A tyrosine on one of the target's strands, just ahead of a loop carrying aspartate, arginine and isoleucine, was the landmark of this site. The target was a translation elongation factor-like protein from Anaerolineaceae, possibly a single domain of it, and the binder was a helical minibinder of 94 residues. Every structure and outcome here was predicted by computation, and none was measured.

Target: MEGKKVGEVVHYYDRISVAVIDVRGALKIGDTVHFLGHGSDFQQSISSMQIENEPILQANLGDMIALKTIKPVKRGTTLYVITD

Starting binder: SEEIKRILARAVRILHRRLKENPEKSGEIEAEIEAFLQALKKNGLLNEDMLEIFYDAISAADEDFEDSLYFAIKLTNIPESKLEKLKKIAKKVQ

Predicted complex (target, then binder):
């Protein structure tokens, strides 16, 4: 339930349900993330990520990634990685 | 590279402006957009996800366009070795 802040939504592509994330902590395929703020309060697993036109398995501080979401999110929404 | 980003951004702005300014020709312009993006994908310059992102950006409302373009470019990494190929593809956009 507790999570570590790993990023912030900086843009959203509505037609394809893709969020652009400014990454501030480690994030990897299979993580459960919590989108919180600006009207969002939901969790999802990460099934795909990409950075600079390449699919990736892990993102780290300073990366800017594209991430598919199950619900629309607004700019400013915070991402937390949830650990057991 | 900044040159790659400028060439790509220029082409996208031209296509966006054409689409907005010529609604009676939207079918032709959409075909041109598709041809441009598929040429980039076919030549290994964009993957399918980035193609969809750029399509969304080109089609964006005016108030969203510059942000959509900015982040689409930031998410793109075209290696310098592909610069001449990008130039050839982008020259077809007029």
């Amino acid at each position: 339930m507790e999570g570590k802040k790993v990023g912030e939504v900086v843009h959203y592509y509505d037609r394809i349900s893709v969020a652009v994330i400014d990454v501030r902590g480690a994030l990897k395929i299979g993580d459960t993330v919590h989108f919180l703020g600006h009207g969002s309060d939901f969790q999802q697993s990460i099934s795909s990520m990409q950075i600079e036109n390449e699919p990736i398995l892990q993102a780290n501080l300073g990366d800017m990634i594209a991430l598919k979401t199950i619900k629309p999110v607004k700019r400013g929404t915070t991402l937390y990685v949830i650990t057991d | 590279s900044e040159e790659i980003k400028r060439i790509l951004a220029r082409a996208v702005r031209i296509l966006h402006r054409r689409l907005k300014e010529n609604p009676e020709k939207s079918g032709e312009i959409e075909a041109e957009i598709e041809a441009f993006l598929q040429a980039l994908k076919k030549n290994g310059l964009l993957n399918e996800d980035m193609l969809e992102i750029f399509y969304d950006a080109i089609s964006a409302a005016d108030e969203d366009f510059e942000d959509s373009l900015y982040f689409a470019i930031k998410l793109t990494n075209i290696p310098e070795s592909k610069l001449e190929k990008l130039k050839k593809i982008a020259k077809k956009v007029q």

At the start, binder helix 3 lay against target Y13, R15 and I16, while helix 4 covered target H11, V20 and M64 and reached the loop containing N53. Each mutant was made from the best design so far, the incumbent, and compared with it. All mutations are in the binder.

## Mutant 1

N47F replaced a loop residue hydrogen-bonded to target Q50 and N53, Y55F altered a ring lying against target R15, and S68K replaced a serine bonded to target H11 and Y13. The mutant ranked far worse. It had no reliable docked position, perhaps because phenylalanine cannot reproduce asparagine's side-chain bonds.

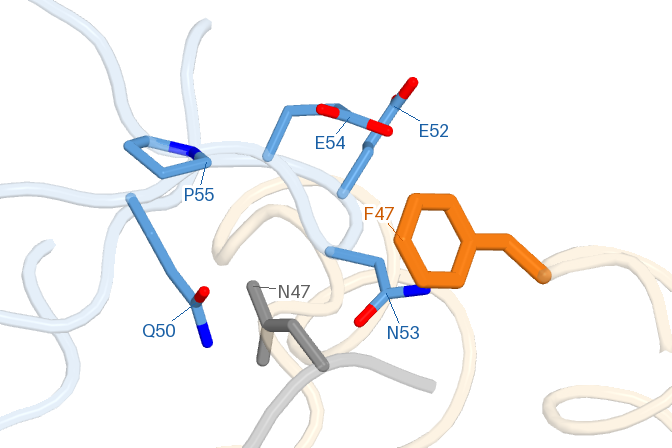
N47F laid onto the earlier pose near target Q50 and N53, with the old side chain gray, the new one orange and target residues blue. Throughout, dashed lines are the polar contacts of just the one model drawn; some don't hold up in repeat predictions, and the text doesn't count them.

## Mutant 2

Y55I came with three helix 4 mutations: F71M against target V10, H11, V20 and M64; A72G, where the backbone bonded to target Y13; and L75F against target M64, I65 and A66. Predicted affinity was much lower. The complex was too uncertain to interpret, though reshaping both large hydrophobic side chains may have spoiled their fit.

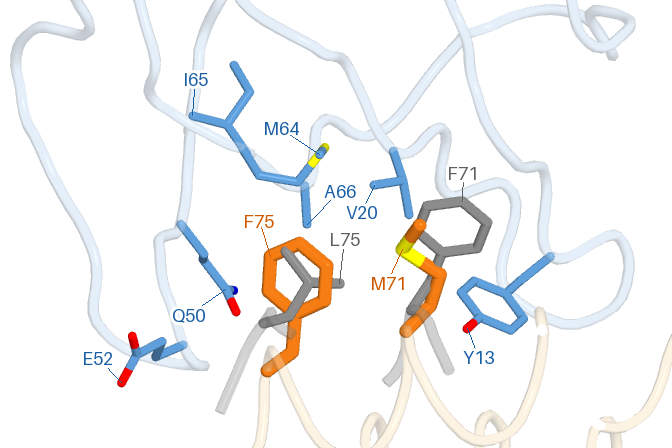
L75F and F71M near target V20, M64, I65 and A66.

## Mutant 3

L45F changed a loop residue whose backbone bonded to target N53, E52D shortened a side chain resting on target I16, and A72K put lysine beside target Y13. Computed binding fell sharply. No convincing complex remained to show which mutation was responsible.

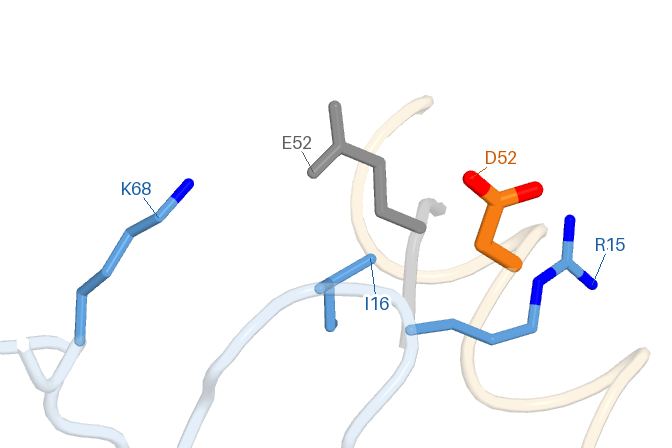
E52D near target R15, I16 and K68.

## Mutant 4

D56Q lengthened a helix 3 residue touching target Y13 and R15, S59G removed a hydrogen bond to that arginine, and A61S changed a loop residue with no lasting contact. This was a better predicted binder and became the incumbent. Q56 kept the old contacts and added hydrogen bonds to the side chain and backbone of target D14. A longer, neutral amide plausibly suited that acidic neighbor, although it was not tested alone.

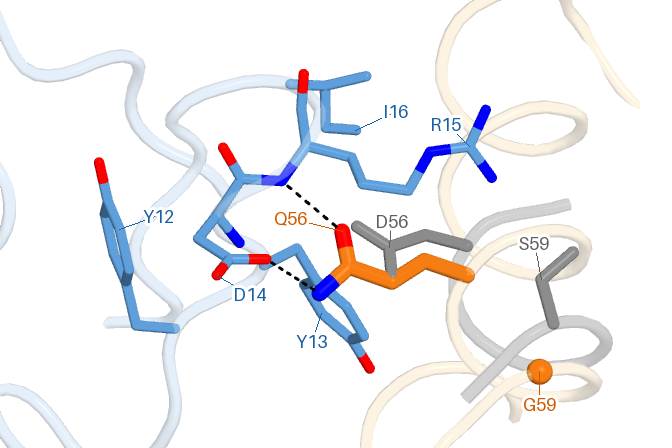
D56Q and S59G beside target Y13, D14 and R15.

## Mutant 5

Q56D restored the aspartate, I53A trimmed a side chain touching target Y13 and I16, and L51K and I58V changed residues without steady contacts. The combination ranked worse. D56 formed a salt bridge with target R15 but let go of D14 and Y13, A53 no longer reached target I16, and binder N47 lost its hydrogen bonds. The new charge pair apparently could not compensate.

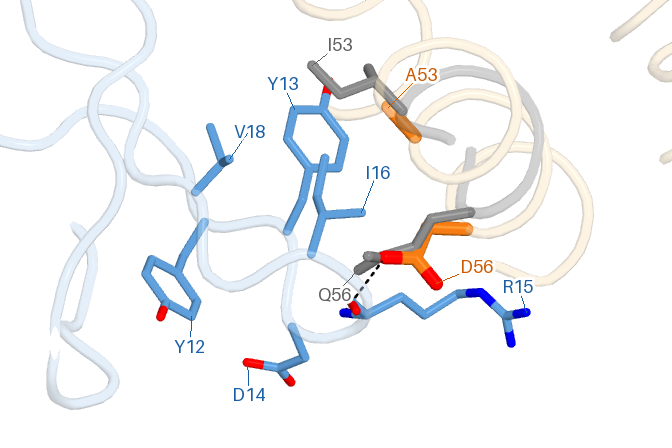
Q56D and I53A near target Y13, D14, R15 and I16.

## Mutant 6

Q56F alone replaced the glutamine bonded to target D14 and R15. Predicted affinity was far lower, and the model could no longer place the binder with confidence. A bulky ring unable to make those hydrogen bonds probably suited this polar loop poorly.

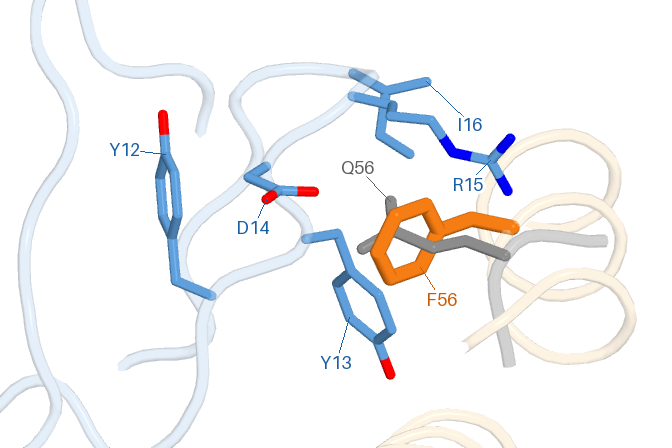
Q56F beside target Y13, D14 and R15.

## Mutant 7

Q56Y changed the same glutamine, together with E52N at target I16, Y55Q at target R15, and D64Y, where the aspartate had grazed target H11. The result was a much poorer predicted binder. Its docking was uncertain, consistent with a ring being unwelcome at binder position 56, though the other mutations may have contributed.

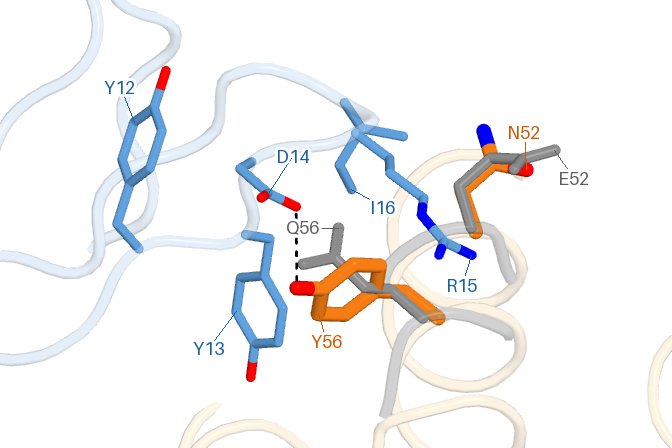
Q56Y and E52N near target D14, R15 and I16.

## Mutant 8

S68I and A72W enlarged two small residues whose backbones bonded to target Y13, and T76H replaced a threonine at the edge of target E52. Computed binding went down steeply. No dependable arrangement emerged; the added bulk may have kept helix 4 away from the tyrosine.

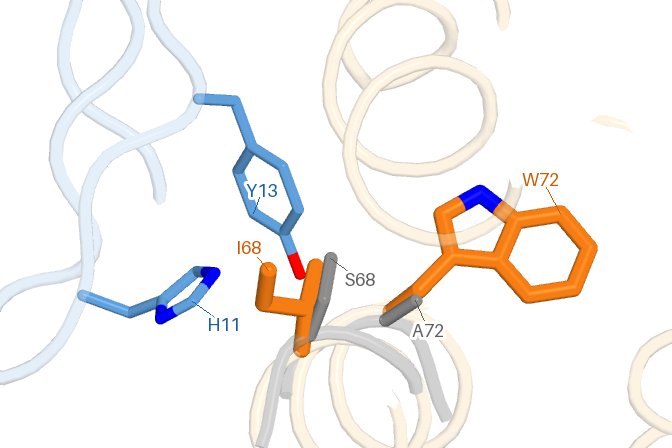
S68I and A72W laid onto the earlier pose beside target H11 and Y13.

## Mutant 9

E52D at target I16 was combined with D64L near target H11 and S68Q at target Y13. This mutant ranked far below the incumbent, without a credible complex. Crowding at binder position 68 was one possibility, but E52D had also appeared in mutant 3.

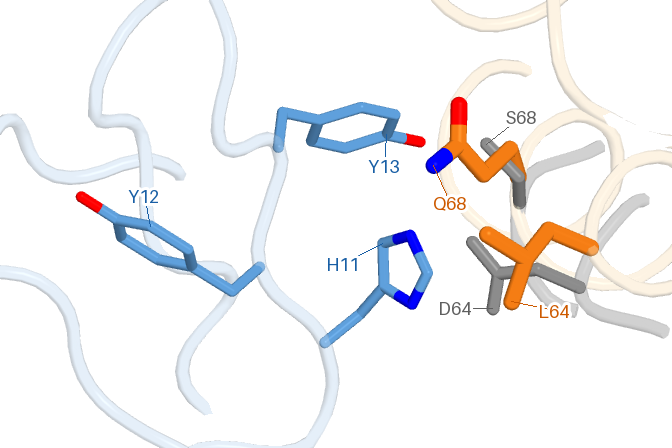
S68Q and D64L near target H11, Y12 and Y13.

## Mutant 10

D67E extended a helix 4 aspartate that only brushed target H11. Predicted affinity was essentially unchanged, so the incumbent stayed. The glutamate packed against and hydrogen-bonded to H11 and formed a salt bridge with target R75, showing that added contacts need not improve the ranking.

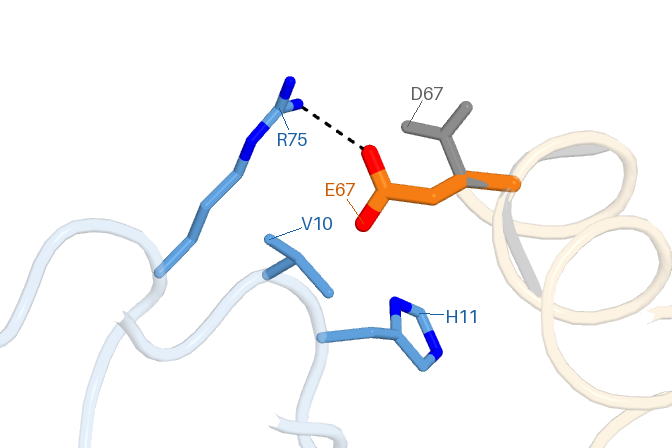
D67E near target V10, H11 and R75.

## Mutant 11

I53M changed the residue on target Y13 and I16, F71Y added a hydroxyl to the ring on target V10, H11, V20 and M64, and E80A lay outside the interface. The mutant ranked about level and was set aside. M53 also reached target V18, and Y71 kept the same partners, suggesting that both substitutions fitted.

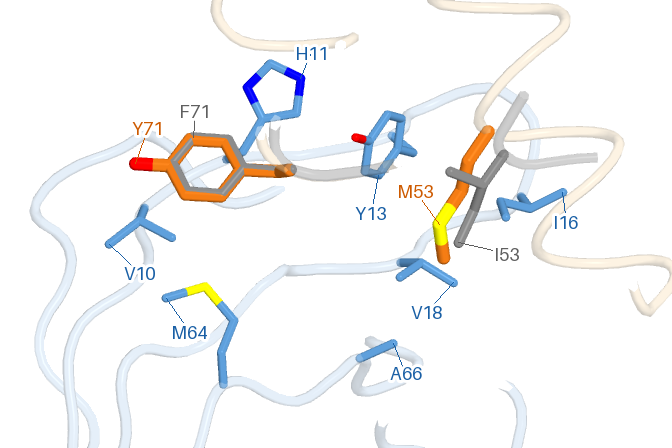
F71Y and I53M near target V10, H11, Y13, I16 and M64.

## Mutant 12

E52M at target I16 and D67H near target H11 accompanied L75F, at a leucine that touched target I65 and A66 and made backbone-to-backbone bonds with target E52 and N53. Computed binding dropped a long way, and the docking became unreliable. As in mutant 2, a ring at binder position 75 may have disturbed that close backbone pairing.

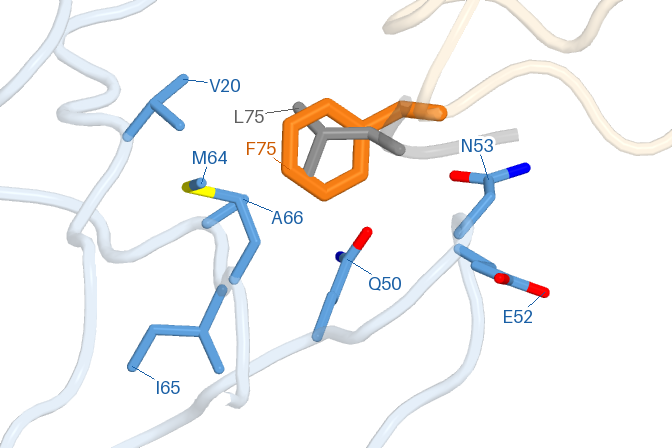
L75F near target E52, N53, I65 and A66.

## Mutant 13

D49L removed a salt bridge with target K68, I53M returned at target Y13 and I16, and T76A shrank the residue skimming target E52. Predicted affinity was higher, and all three were carried forward. L49 lay against target Q50, M53 touched only Y13, and the backbone of A76 bonded to target N53. The smaller alanine may have let helix 4 settle closer, but its contribution was not isolated.

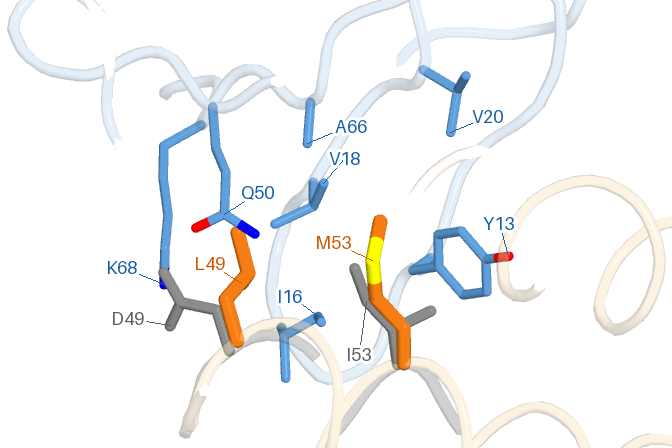
D49L and I53M near target Y13, Q50 and K68.

## Mutant 14

M50T replaced a methionine against target N53, and R10K lay away from the interface. With them came D67E, at an aspartate now paired with target R75, and F71Y on the patch around target V20. The mutant ranked better and took over as incumbent. T50 added a hydrogen bond to N53, E67 engaged target H11 as well as R75, and Y71 kept the ring's contacts. Since D67E and F71Y had appeared in neutral mutants, the threonine was a plausible but unproven source of the gain.

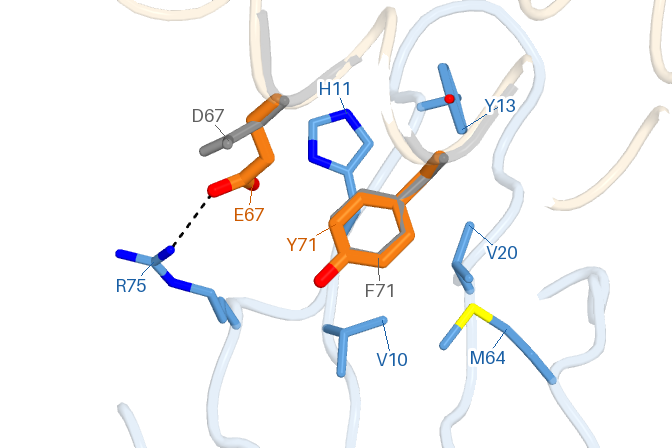
F71Y and D67E near target H11, V20, M64 and R75.

## Mutant 15

A72E alone changed the alanine whose backbone bonded to target Y13. It made a far poorer predicted binder. That bond survived, so the contacts did not explain the loss. Accommodating a charge so near the tyrosine may have been costly, though glycine, lysine and tryptophan had also fared badly here in combinations.

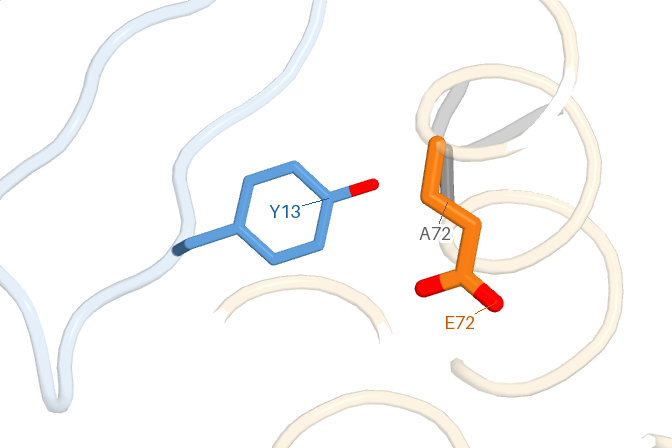
A72E beside target Y13.

## Mutant 16

N47T changed the link to target Q50 and N53, E52R reversed the charge at target I16, E67M removed the acid facing target H11 and R75, and L75R put a charge against target M64 and I65. Computed binding went down heavily. With so much altered and no trustworthy complex, the cause could not be singled out.

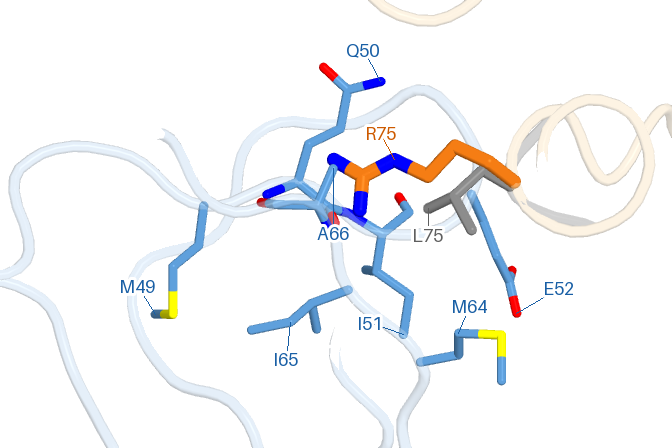
L75R laid onto the earlier pose near target E52, M64 and I65.

## Mutant 17

N77G removed a loop side chain that touched and hydrogen-bonded to target E52. Predicted affinity rose, giving a new incumbent. G77 scarcely met the target, but binder L75 extended its packing to target V20 and A66. Glycine's flexibility may have helped the leucine seat more fully.

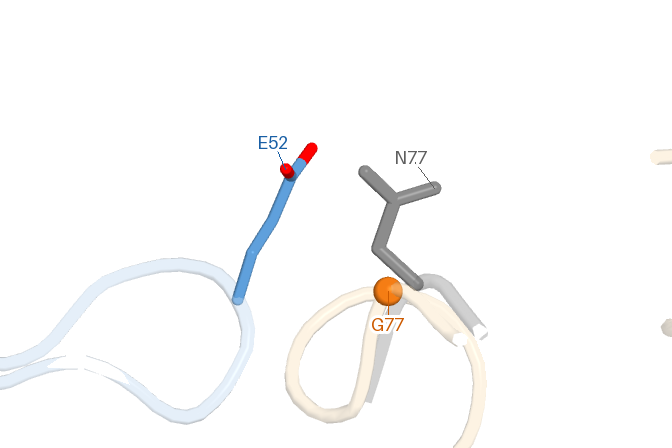
N77G beside target E52.

## Mutant 18

L83A shortened a helix 5 residue with no steady target contact. The ranking hardly moved, and the mutation was not kept. The alanine likewise stayed clear of the target.

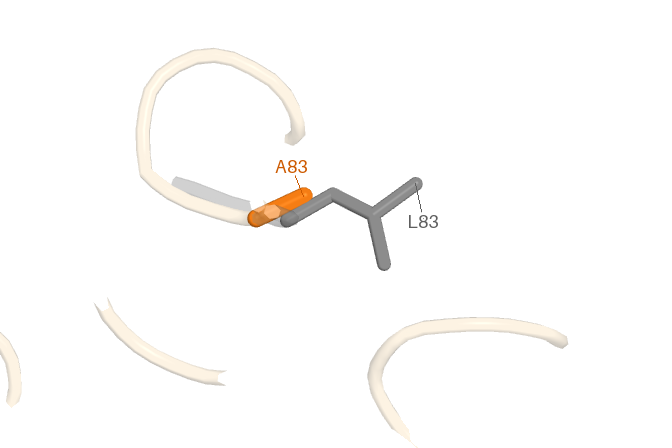
L83A, with no target residue close enough to draw.

## Mutant 19

E34R in helix 2, Y55F in helix 3 and K92R in helix 5 changed residues that had no persistent target contact in the incumbent. Computed binding held steady, and the incumbent remained. None of the new side chains engaged the target, which probably explained the indifference.

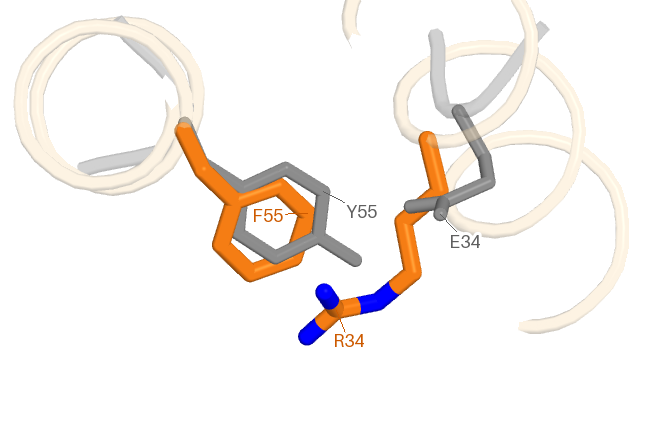
Y55F and E34R, with no target residue close enough to draw.

## What the predictions favored

Mutant 17 was the best design, ranking far above the start with a confidently predicted interface. It carried R10K, D49L, M50T, I53M, D56Q, S59G, A61S, D67E, F71Y, T76A and N77G.

Final binder: SEEIKRILAKAVRILHRRLKENPEKSGEIEAEIEAFLQALKKNGLLNELTLEMFYQAIGASDEDFEESLYYAIKLAGIPESKLEKLKKIAKKVQ

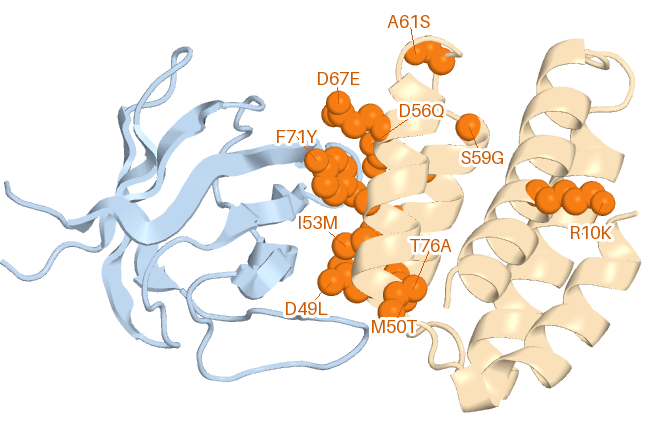
The final complex, with the target pale blue, the binder pale orange and side chains that differ from the start as orange spheres.

The predictions favored a hydrophobic center, with an aromatic ring at binder position 71 and leucine at 75 covering target V10, V20 and M64 through A66. Around target Y13 they favored small residues at binder 68 and 72 and a medium-sized hydrophobic one at 53. At the polar edges, the best design offered Q56 to target D14 and R15, E67 to target H11 and R75, and N47, T50 and the backbone of helix 4 to target N53, with glycine following at binder 77.

The clearest things to avoid, each tested alone, were phenylalanine at binder 56 and glutamate at 72. Enlarging binder S68 or replacing binder N47, E52 or L75 also went with large predicted losses, but only in combinations, so those warnings are less certain.